Biochemist: The target is the flavin reductase like domain-containing protein from Streptomyces tsukubensis.

Target sequence: MGSGTGITAEFREVMSQWASGVAVVTTTGQDRRSYGFTASSFTVVSLEPATVLVCLDRTAECAPAFGRSQWLAVSILGAGQREVARRFARKGHDKFAETDIEPGRFGAPLVSGAIGTLECRTVRHLPVGDHMVLIAEVHAAGPCESAVASGEGPLVYHRRAFHALGLDVRAS

Starting minibinder: GDGDGDDSVEARLEEALENAASDYEAAFAWLRSSLKKADSPEQRAEVIRQFNETVEFVTKEFKEDLERALQ

Structural biologist: Every structure and outcome here comes from computation rather than measurement.

Biochemist: Does A27K make the binder bind the target better?

Structural biologist: No, predicted binding is far worse. Ala27, in the binder's first helix, only grazes target Arg105, and with lysine the model finds no convincing way to dock. A long, positive side chain beside that arginine may bring both crowding and repulsion.

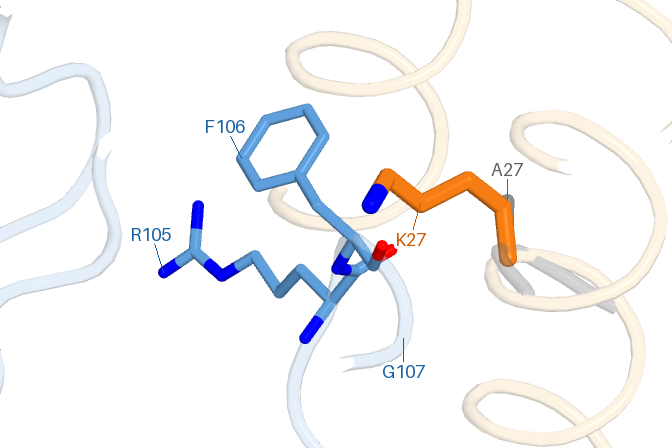
A27K overlaid on the starting pose near target Arg105, Phe106 and Gly107, with the old side chain gray, the new one orange and target residues blue. The close-ups each come from a single predicted structure, whose polar contacts are dashed; the description keeps to bonds found in a majority of the models.

Biochemist: Is the effect of D23T on affinity positive, negative or null?

Structural biologist: Positive, as modelled. In the first helix, Asp23 hydrogen-bonds to target Trp71, whereas threonine rests against target Phe106. A small, uncharged residue probably suits this aromatic patch better than a carboxylate. This variant becomes the reference.

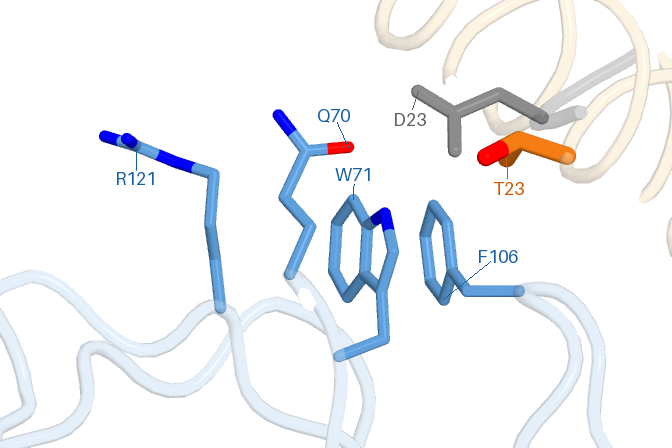
D23T beside target Gln70, Trp71, Phe106 and Arg121.

Biochemist: What is the impact of T23V on binding strength?

Structural biologist: Predicted strength decreases. Valine still meets target Phe106, but binder Ala26 loses its contact with that ring. Since valine and threonine are similar in size, the hydroxyl seems to matter, and we keep Thr23.

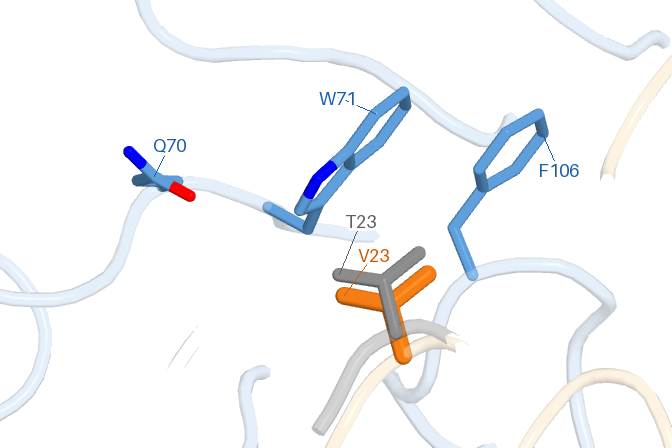
T23V with target Gln70, Trp71 and Phe106.

Biochemist: Say we put S33V into the binder. Gain, loss or no real change?

Structural biologist: No real change is expected. Ser33, further along the first helix, brushes target Pro103. Valine makes fuller contact with the proline, but that apparently adds little, so serine stays.

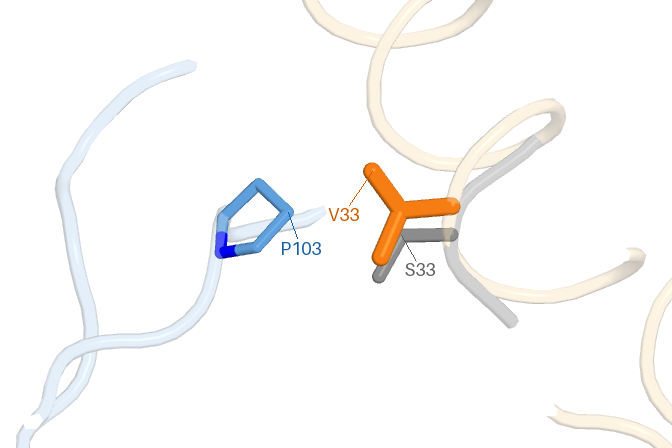
S33V next to target Pro103.

Biochemist: True or false: relative to the reference, W30Y favors binding.

Structural biologist: False; it is predicted to disfavor binding. Trp30, in the first helix, lies across Gly104 and Arg105 in a target loop. Tyrosine keeps only the arginine, and binder Gln50 also stops leaning on that residue. The broader indole probably covers the loop better, and we retain it.

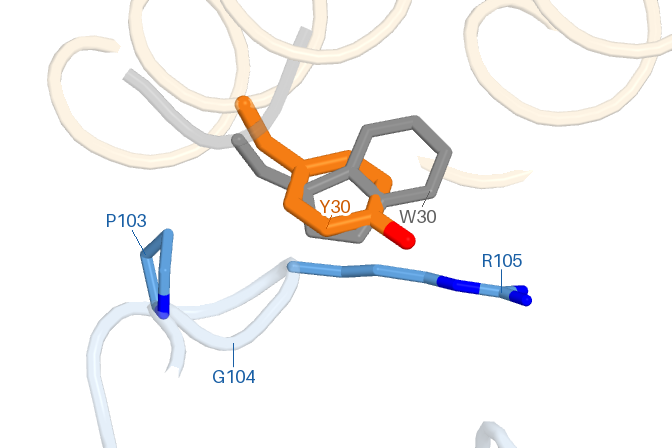
W30Y with target Pro103, Gly104 and Arg105.

Biochemist: I'm thinking about E61Y. Worth it?

Structural biologist: Probably, yes; a gain is predicted. Glu61, in the second helix, forms a salt bridge with target Arg121. Tyrosine gives that up but nestles against target Trp71, Arg121 and His139, hydrogen-bonding to the histidine. This wider coverage of the strands seems to outweigh two further losses: binder Ala26 against target Phe106, and binder Phe57 against target Trp71. Tyr61 joins the reference.

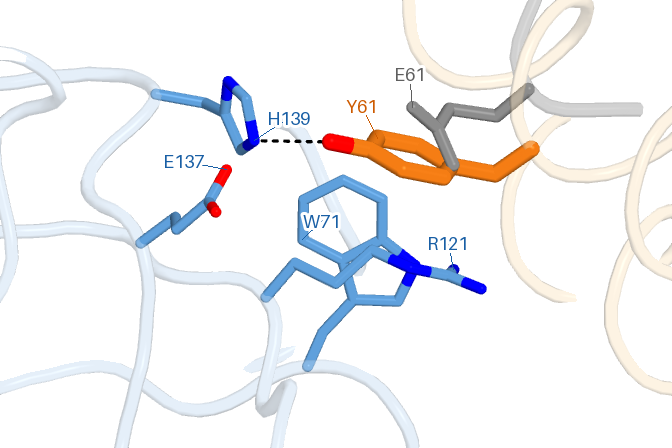
E61Y among target Trp71, Arg121, Glu137 and His139.

Biochemist: Does F57V improve binding?

Structural biologist: Yes, computed binding goes up. Phe57, a turn from Tyr61, contacts target Phe106 and His139. Valine keeps both and also meets target Trp71, while binder Thr23 gains a hydrogen bond to that tryptophan. The smaller side chain may let the surrounding rings settle more comfortably. We carry Val57 forward.

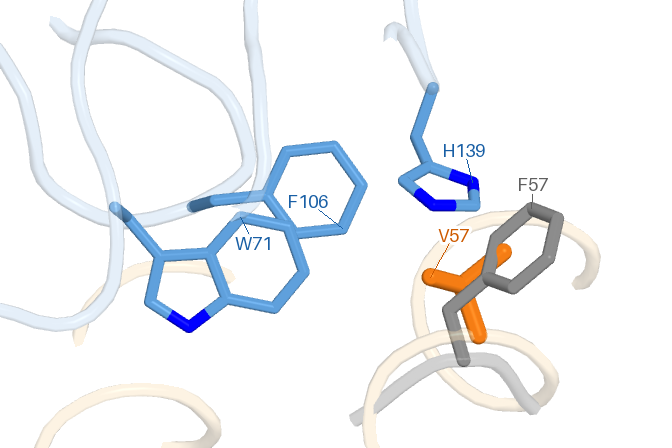
F57V facing target Trp71, Phe106 and His139.

Biochemist: Is S22M/A29V positive, negative or null for affinity?

Structural biologist: The prediction is positive. Neither original residue, both in the first helix, has a lasting contact with the target. Met22 now stretches along target Gln30 and Arg32, and Val29 just reaches target Pro103. The added nonpolar surface plausibly helps, though neither mutation can be credited alone. Both enter the reference.

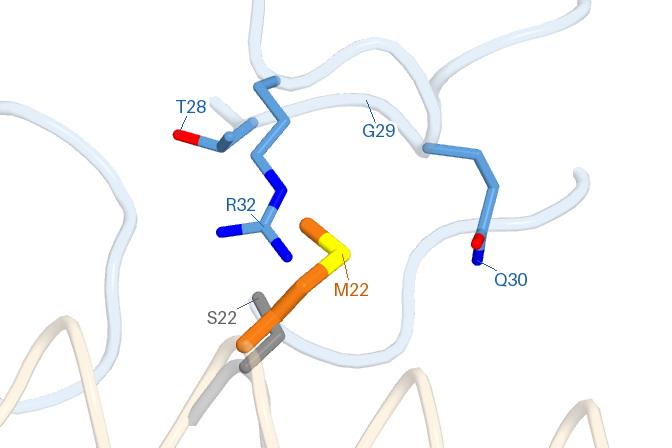
S22M near target Thr28, Gly29, Gln30 and Arg32.

Biochemist: How does A26G affect binding strength?

Structural biologist: Modelled strength is essentially unaffected. In this reference, Ala26 of the first helix only skims the target loop from Gly104 to Gly107. Glycine does likewise but misses Phe106, suggesting that the methyl group contributes little here. Alanine stays.

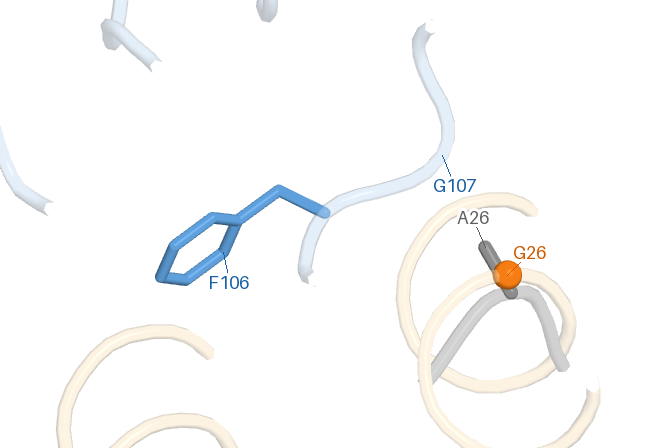
A26G beside target Phe106 and Gly107.

Biochemist: Suppose we introduce A27L/V57Y. Gain, loss or no real change?

Structural biologist: A predicted loss. Leu27 grazes target Arg105 as alanine does, and Tyr57 meets target Phe106 and His139, just as valine does in the current reference. Two of the reference's hydrogen bonds disappear: from binder Gln50's backbone to target Arg105, and from binder Tyr61 to target Glu137. Extra bulk may shift the helices, but either mutation could be responsible, and we keep neither.

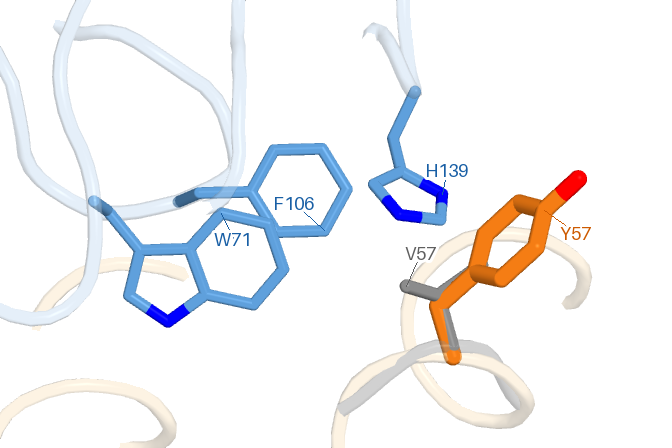
V57Y with target Trp71, Phe106 and His139.

Biochemist: True or false: E25S/E53R favors binding over the reference.

Structural biologist: False; binding is expected to weaken. Glu25 in the first helix forms a salt bridge with target Arg32, and Glu53 in the second forms one with target Arg105. Neither replacement holds a contact. Binder Thr54 also loses its hydrogen bond to Arg105, while binder Gln50 trades its backbone bond to that arginine for a side-chain one. Poorer charge matching is the likely cause, although the two effects cannot be separated. Both glutamates stay.

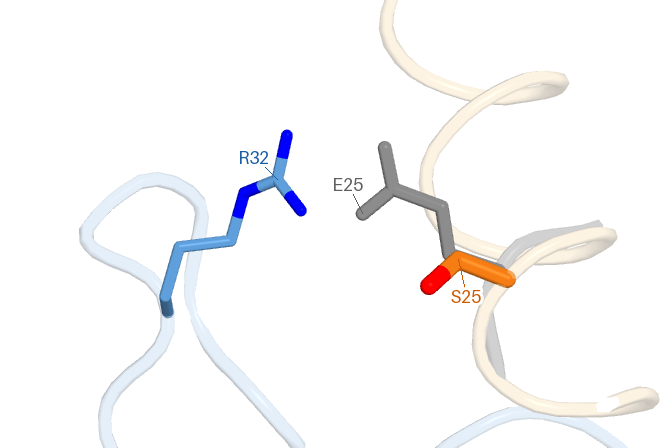
E25S near target Arg32.

Biochemist: What about Q50A? Worth making?

Structural biologist: Not for binding; no real change is expected. Gln50, in the second helix, leans on target Arg105 and hydrogen-bonds to it through the backbone. Alanine loses the side-chain contact but keeps the bond, so the side chain looks dispensable. The reference is unchanged.

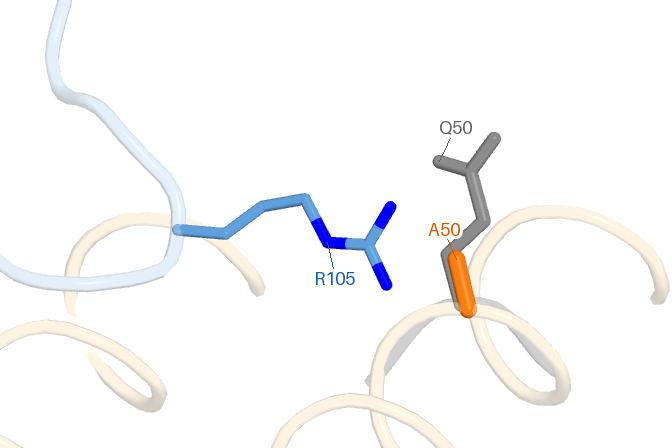
Q50A next to target Arg105.

Biochemist: Does Q50E strengthen binding?

Structural biologist: No, predicted binding stays about the same. Glutamate replaces Gln50's contacts with a salt bridge to target Arg105, but binder Glu53 loses its own bridge and binder Thr54 its hydrogen bond there. The arginine seems merely to change partners, so Gln50 remains.

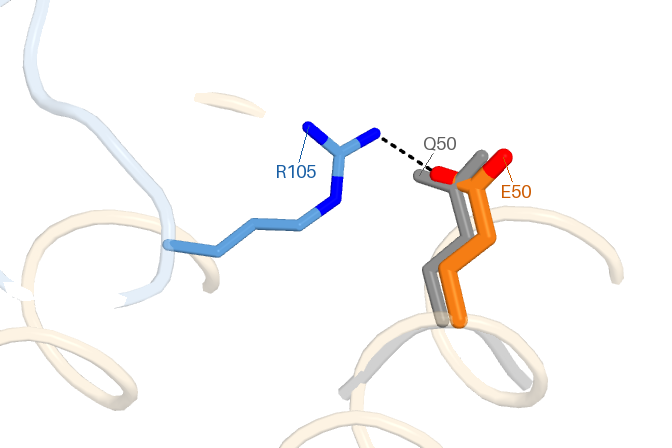
Q50E with target Arg105.

Biochemist: Is the effect of E25D positive, negative or null?

Structural biologist: Null, by the predictions. Aspartate is shorter but preserves the salt bridge to target Arg32, so either acid appears to serve. We stay with Glu25.

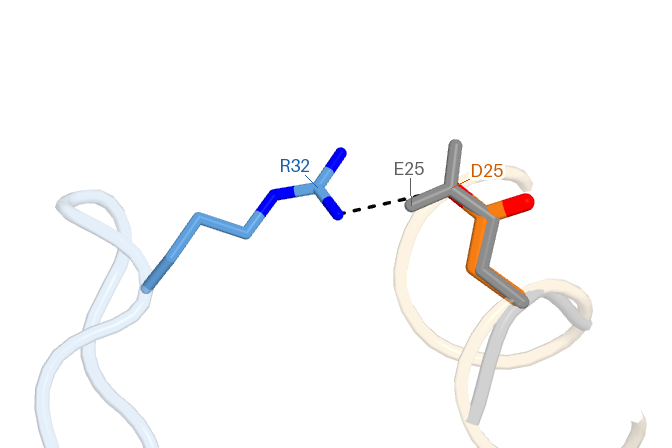
E25D beside target Arg32.

Biochemist: What does M22Q/T23W do to binding strength?

Structural biologist: Computed strength decreases. Gln22 keeps methionine's contact with target Arg32 and hydrogen-bonds to the backbone of target Gly29, but leaves target Gln30. Trp23 lies against target Gln70, Trp71 and Arg121, giving up threonine's hydrogen bond to Trp71 and its contact with Phe106.

Elsewhere, binder Ser33 gains contact with target Pro103, and binder Val57 with target Trp71. However, binder Asn19 and Asp65 lose their contact and hydrogen bond, respectively, with target Gln70, and binder Tyr61 loses its bond to target Glu137. The large indole may disturb this network, but its effect is not isolated from that of Gln22. Neither mutation is kept.

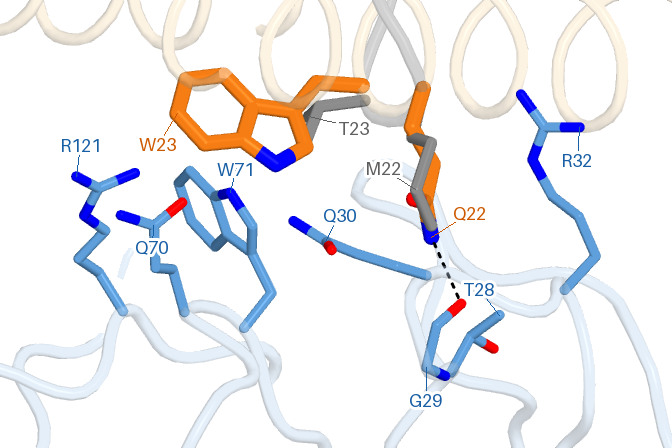
M22Q/T23W with target Thr28, Gly29, Gln30, Arg32, Gln70, Trp71 and Arg121.

Biochemist: Which design comes out best overall?

Structural biologist: The one carrying S22M/D23T/A29V/F57V/E61Y. Its interface is modelled with confidence, and it is predicted to bind far better than the starting design.

Final sequence: GDGDGDDSVEARLEEALENAAMTYEAAFVWLRSSLKKADSPEQRAEVIRQFNETVEVVTKYFKEDLERALQ

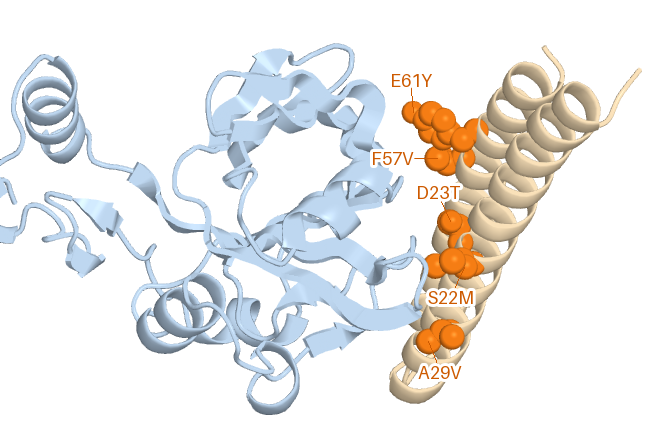
The whole final complex, with the target pale blue, the binder pale orange and side chains that differ from the start as orange spheres.

Biochemist: So what does this target want from a binder?

Structural biologist: The predictions favor a close fit around target Trp71, Phe106 and His139. On the binder, that means a small, hydroxyl-bearing Thr23, a compact nonpolar Val57 alongside Thr54 and Val58, and Tyr61, whose ring covers the strands while its hydroxyl bonds to target Glu137 and His139. Binder Trp30 supplies a broad ring over target Gly104 and Arg105. Met22 and Val29 are favored as a pair, adding nonpolar contact at the edges.

Around this core, the target's arginines meet acidic binder residues: Glu18 and Glu25 for Arg32, Glu53 for Arg105, and Asp65 for Arg121. Binder positions 26, 33 and 50 tolerate the substitutions tried without a predicted gain, as does shortening the acid at 25.

The models argue most strongly against lysine at binder position 27, and also against aspartate or valine at 23 and a smaller ring at 30. As combinations, they disfavor enlarging 27 and 57, removing the acids at 25 and 53, and pairing Gln22 with a bulky Trp23.